# Fitting a minibinder to a maleate isomerase family protein

The site on this maleate cis-trans isomerase family protein poses a mixed chemical problem: an exposed strand edge offers backbone hydrogen bonds, while the helices beside it interleave oily and charged side chains. A 65-residue minibinder has to accommodate both.

Target: MKYTSPAHASIVALRQLNAKRIALLSPYELALHRLLPPFLRENGFEISADGTFATSSGTENNKLHRDSIFTAAKELVRHNSPDALFMSCTAMPIVPHIETLEREIGIPVISSTQAMAWDALRLIGYTRPINGFGRLLASPRL

Starting binder: MVKTIKELKEFAKKNGIKIIAFPYEDDPDDEDRPAQVFMHIDKGTSDEILEKVYEMWKELKKKYQ

Backbone model:
Amino acid sequence: MKYTSPAHASIVALRQLNAKRIALLSPYELALHRLLPPFLRENGFEISADGTFATSSGTENNKLHRDSIFTAAKELVRHNSPDALFMSCTAMPIVPHIETLEREIGIPVISSTQAMAWDALRLIGYTRPINGFGRLLASPRL
Amino acid sequence: MVKTIKELKEFAKKNGIKIIAFPYEDDPDDEDRPAQVFMHIDKGTSDEILEKVYEMWKELKKKYQ
């Protein structure tokens, strides 16, 4: 089996949801954030809009307030009709709020952490939906 | 260079970056003293412009600490 990563799990999850045009949100400093759009394009996605909190450390990522993340997400998804929002960071404190964000923006939300959890469940054959953590985990894994 | 978040937002907007500013929790009505920003990057914005805006924010942020 080839090695899988948070980024790979995220690509597989986005494809599972038939996402094609992605809004991209990260907390990363600019040098790291700039790597994400080419990576997604190489994997067949179009970027509708992208943005970053441009934080300087993982400690700052953990301090991002839910309301700030929601405001940023809503700004991004207003542009160019994305069919999914990808939040690229395992340290950003958003997973408990993915379901609420999806209701507010009207499209699926994928985080790196959510996608890794989904991929792990898929690989071990756990097919039961898991509610409360967004569309991806709430769907049957057949 | 820039002395206020308003000046930074205007410079960024002219150059394809929309900045959303978030105030400190203990003074949430002071929009002129941001604790954090989010940078929405327009398609085609150059890496040089983005770096410049980022450096301007880092300098301005020192003022509010």

All structures and outcomes here are a model's predictions, plausible but untested by experiment. Mutations are always in the binder, and each variant is compared with the working design, the best so far.

## 1. F38->L

Problem: Is F38->L predicted to bind at least as well as the working design?

Solution: No, it falls short. On the binder's second strand, F38 lies against target L25, G51, T52, F53, A72 and L76. Leucine loses L25 and L76, probably because it cannot span this largely nonpolar patch. F38 stays.

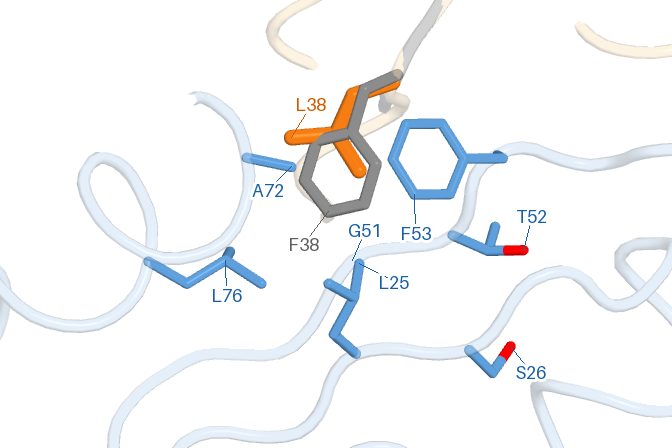
F38->L near target L25, F53 and L76, with the old side chain gray, the new one orange and target residues blue. Each close-up shows one of several predicted models, with close polar atoms joined by dashes; the text goes by what most predictions agree on, which may be fewer bonds.

## 2. Q36->N and H40->R

Problem: Does Q36->N with H40->R count as stronger, weaker or unchanged?

Solution: Stronger, by prediction. Both sit on the second strand, where position 36 only grazes the target before and after. Arginine keeps histidine's contacts with target E75, L76 and H79, turns the E75 hydrogen bond into a salt bridge and hydrogen-bonds to H79. That charge pairing plausibly helps, though neither mutation is tested alone. Both enter the working design.

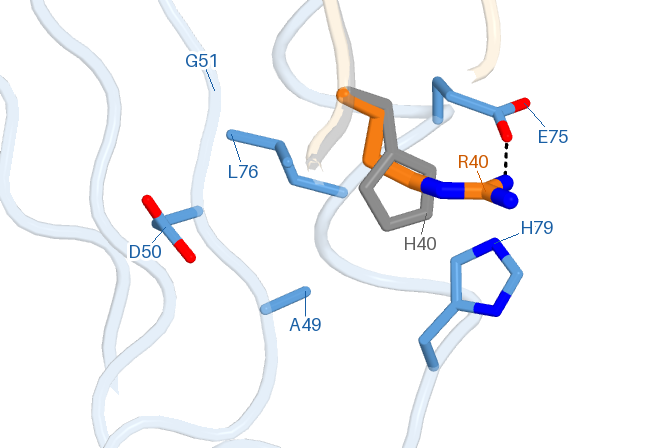
H40->R beside target E75, L76 and H79.

## 3. F38->T and R40->N

Problem: Would F38->T with R40->N be expected to bind more tightly or more loosely?

Solution: Far more loosely, in the model, which finds no reliable bound arrangement. The variant removes both the ring covering the nonpolar patch and the charge facing target E75. Either loss could matter, and both mutations are dropped.

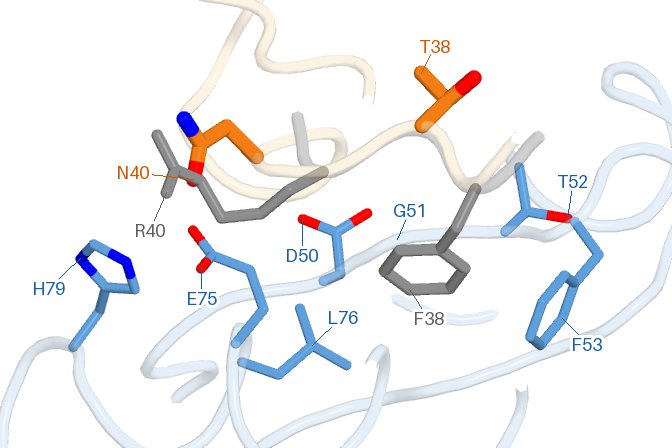
F38->T and R40->N laid onto the earlier design's pose, near target F53, E75 and H79.

## 4. E51->D and E55->K

Problem: Do E51->D and E55->K improve predicted binding?

Solution: No, it stays about the same. On the binder's second helix, the shorter D51 loses touch with target L30 but keeps the salt bridge to R34. Position 55 makes no lasting contact with either charge. Neither mutation is kept.

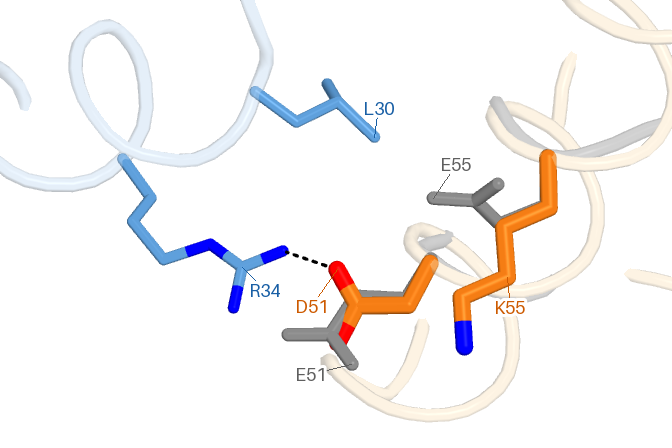
E51->D and E55->K, with target L30 and R34.

## 5. E25->L and D47->A

Problem: In the model, do E25->L and D47->A make the binder stick better?

Solution: No, computed binding stays roughly where it was. In a binder loop, L25 still touches target H65 but cannot hydrogen-bond to it. On the second helix, A47 gives up the salt bridge to target R34, perhaps cheaply because binder E51 also pairs with that arginine. The working design stands.

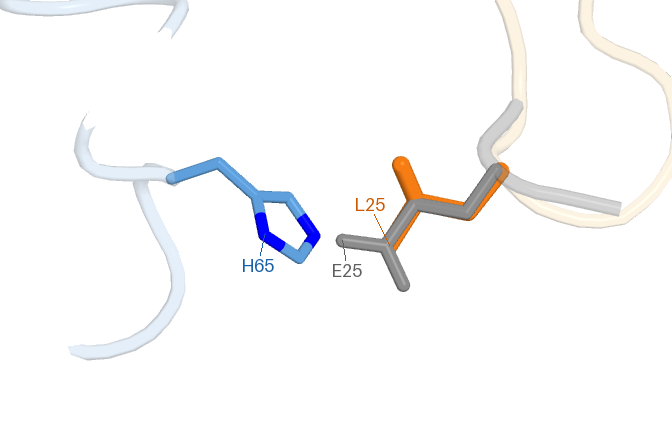
E25->L beside target H65.

## 6. K18->T and L50->Q

Problem: What is the binding outcome of K18->T with L50->Q?

Solution: Predicted binding is essentially unchanged. On the first strand, T18 forfeits the salt bridge to target E75, which binder R40 may cover sufficiently. On the second helix, Q50 rests against target L30 as leucine does. Neither is adopted.

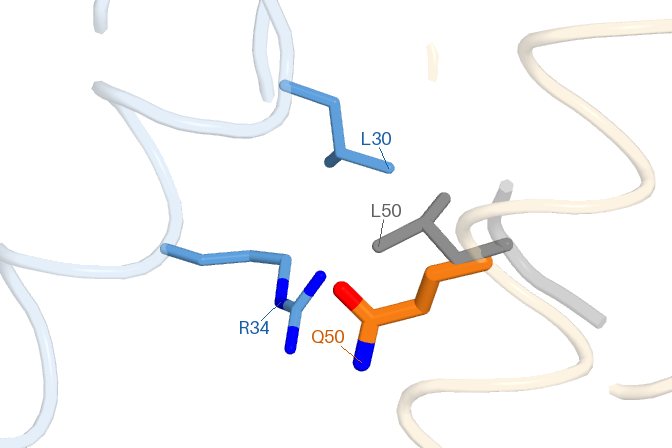
L50->Q near target L30 and R34.

## 7. A35->E

Problem: Does A35->E clear the bar set by the working design?

Solution: It matches that design in the prediction. This second-strand position has no consistent target contact as alanine or glutamate, so the added charge apparently finds no partner. A35 remains.

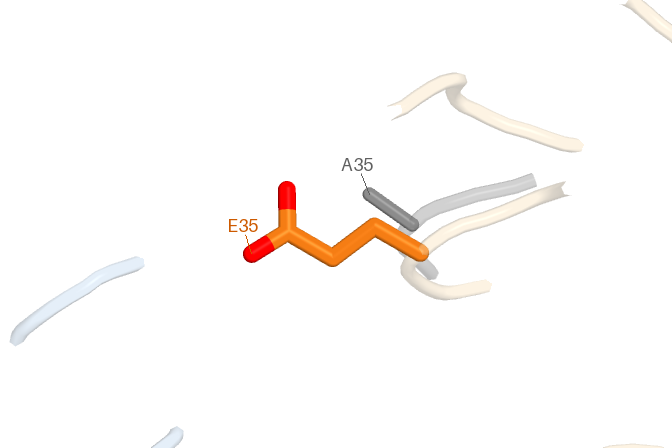
A35->E, with no target residue close enough to be drawn.

## 8. I20->Y and F38->V

Problem: Where does I20->Y with F38->V belong: stronger, weaker or unchanged?

Solution: Much weaker, by prediction. On the first strand, Y20 keeps target E75 but loses T71. V38 loses target L25, G51 and L76, again suggesting too little reach, although the tyrosine may share the blame. Both are discarded.

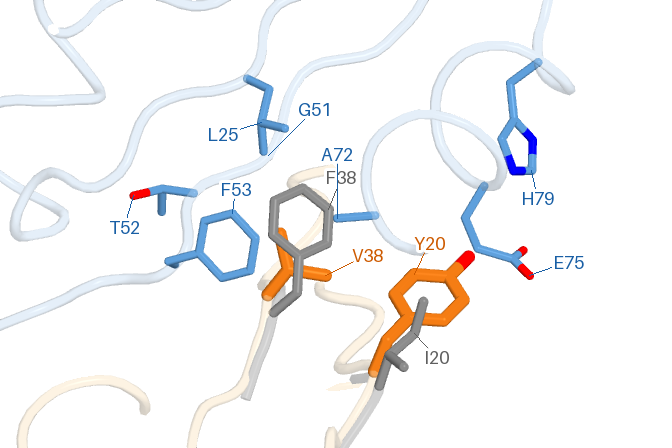
I20->Y and F38->V near target L25, F53, A72 and E75.

## 9. Y54->Q

Problem: Should Y54->Q bind more tightly or more loosely?

Solution: More tightly, the model predicts. On the second helix, tyrosine lies against target E29, L30 and A54. Glutamine still touches E29 and L30, and its amide hydrogen-bonds to the backbone of target L30 and A54, a likely source of the gain. Binder M39 and I41 also come into contact with L30. Q54 joins the working design.

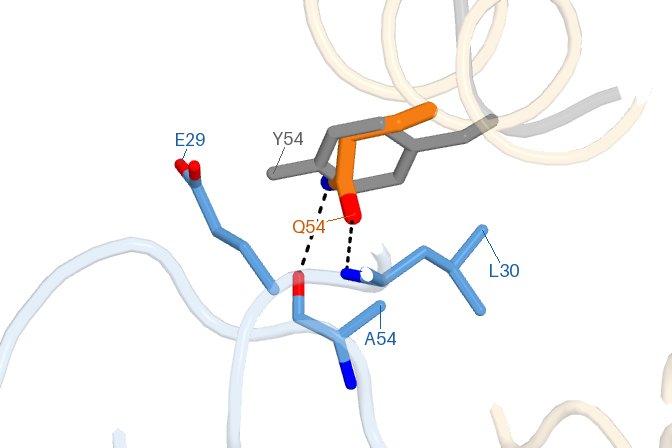
Y54->Q among target E29, L30 and A54.

## 10. Q54->K

Problem: Does Q54->K raise predicted binding?

Solution: No, it lowers it. Lysine keeps only the contact with target L30 and forms no salt bridge to nearby E29. It donates hydrogen bonds but cannot accept them, which may explain why the backbone bonds vanish. Farther away, binder K18 parts from target E75. Q54 stays.

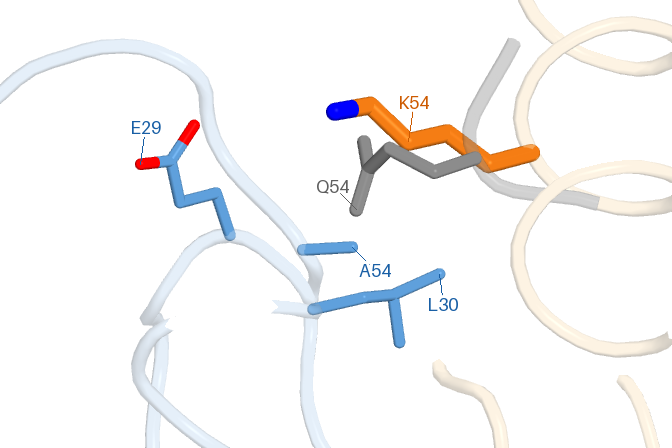
Q54->K near target E29, L30 and A54.

## 11. N36->R

Problem: Is N36->R expected to make the binder stick better?

Solution: No, modelled binding hardly moves. Asparagine only brushes target F53, L64 and S68. Arginine settles against L64 but finds no charge partner, suggesting that this position is peripheral. N36 is retained.

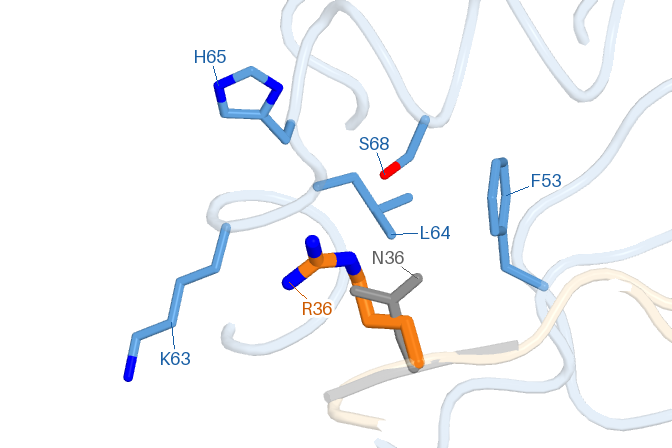
N36->R near target F53, L64 and S68.

## 12. V53->Y

Problem: How does V53->Y affect binding?

Solution: Predicted binding is severely impaired. Binder V53, on the second helix, touches target L30, whereas tyrosine makes no stable target contact. Binder K18 also loses its salt bridge to target E75, and M39 leaves target A54. The ring may be too bulky here, shifting the wider interface. V53 stays.

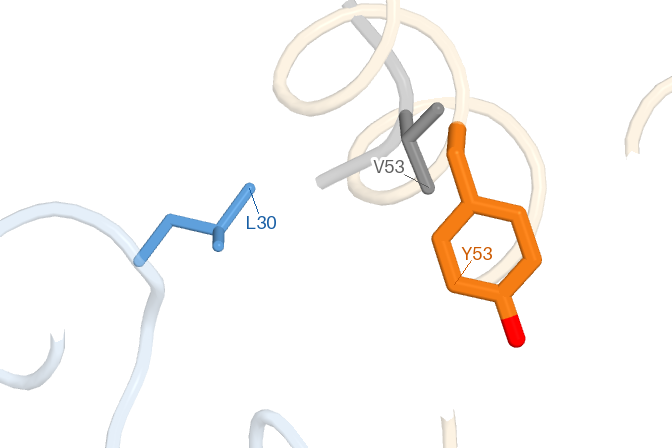
V53->Y near target L30.

## 13. E25->P and K58->E

Problem: Does E25->P with K58->E do at least as well as the working design?

Solution: Yes, it is predicted to match it. P25 touches target H65 without the hydrogen bond. On the second helix, E58 loses lysine's salt bridge to target E29 and merely skims A54 and S56. Both lost bonds seem dispensable, but neither mutation is carried forward.

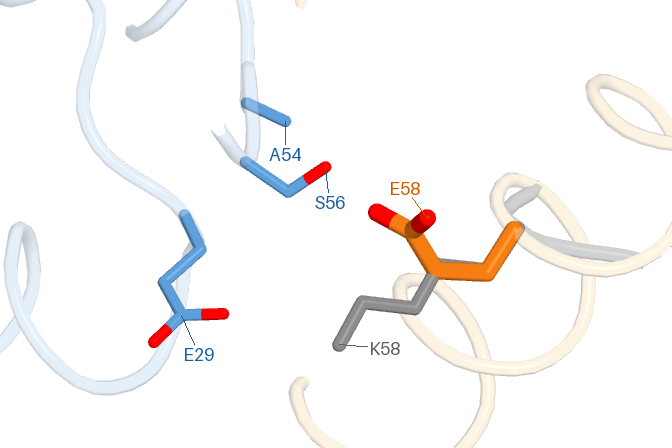
K58->E near target E29, A54 and S56.

## 14. F22->H and E51->L

Problem: Is F22->H with E51->L stronger, weaker or no different?

Solution: Weaker, as computed. On the first strand, F22 lies against target S68 and T71. Histidine exchanges T71 for D67 and hydrogen-bonds to S68. L51 loses the salt bridge to target R34, while binder M39, I41 and V53 all leave target L30. That loosened packing may be the cost, but neither mutation can be singled out. Both are dropped.

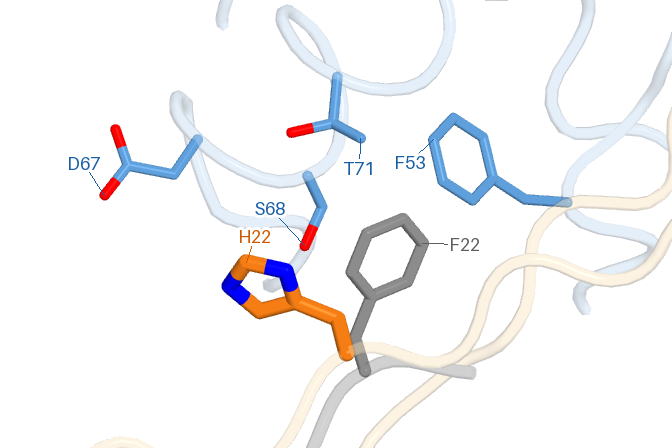
F22->H near target D67, S68 and T71.

## 15. F22->M and Q54->L

Problem: Will F22->M with Q54->L hold the target more tightly or more loosely?

Solution: More loosely, according to the model. M22 adds contacts with target F53 and A72. L54 touches target L30 and A54 but has no amide to bond to their backbone, and binder K18 separates from target E75. The missing hydrogen bonds fit the lysine result, though methionine's share is unknown. Neither is kept.

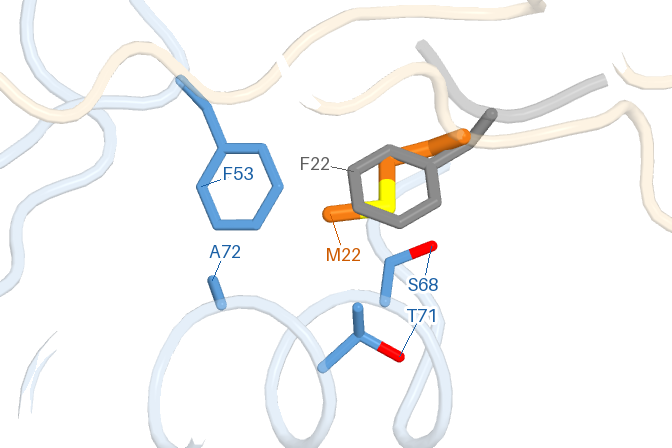
F22->M among target F53, S68, T71 and A72.

## 16. F38->I

Problem: Does F38->I improve predicted binding?

Solution: No, it worsens it. Like leucine, isoleucine keeps target G51, T52, F53 and A72 but misses L25 and L76. Being hydrophobic is apparently insufficient without the ring's reach. F38 stays.

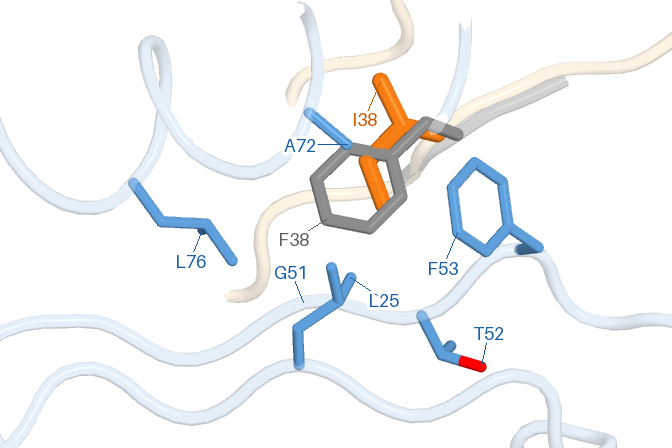
F38->I near target L25, F53 and L76.

## The resulting design

The best design carries Q36->N, H40->R and Y54->Q. It is predicted to bind far better than the starting binder, with a confidently modelled interface.

Final sequence: MVKTIKELKEFAKKNGIKIIAFPYEDDPDDEDRPANVFMRIDKGTSDEILEKVQEMWKELKKKYQ

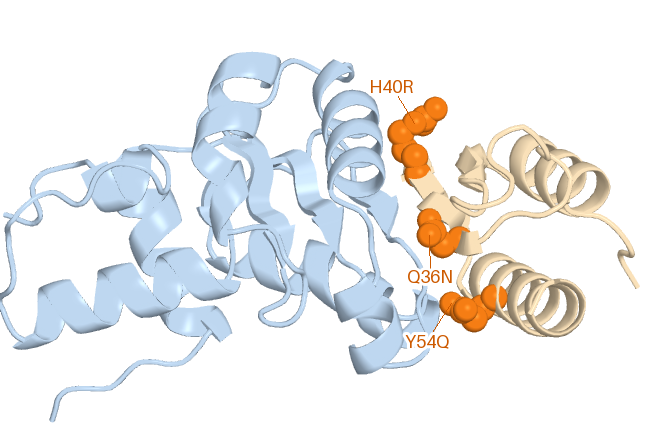
The final complex, with the target pale blue, the binder pale orange and side chains that differ from the start as orange spheres.

## What this target wants

The predictions favor a binder whose second strand pairs with the target's, through backbone hydrogen bonds from M39 and I41 to target T52 and D50. On that strand they favor phenylalanine at 38, spanning target L25 to L76, and probably arginine at 40, facing target E75 and H79. On the second helix they favor compact valine at 53 against target L30, and glutamine at 54 to bond with the target backbone.

Binder positions 18, 25, 35, 36, 47, 50, 55 and 58 tolerate the changes tried, even some that break salt bridges. I20, F22 and an acidic residue at 51 are prudent to keep, though that evidence comes from paired mutations. The predictions argue against smaller side chains at 38, a bulky ring at 53, and replacing the amide at 54 with a positive charge or a hydrophobic group.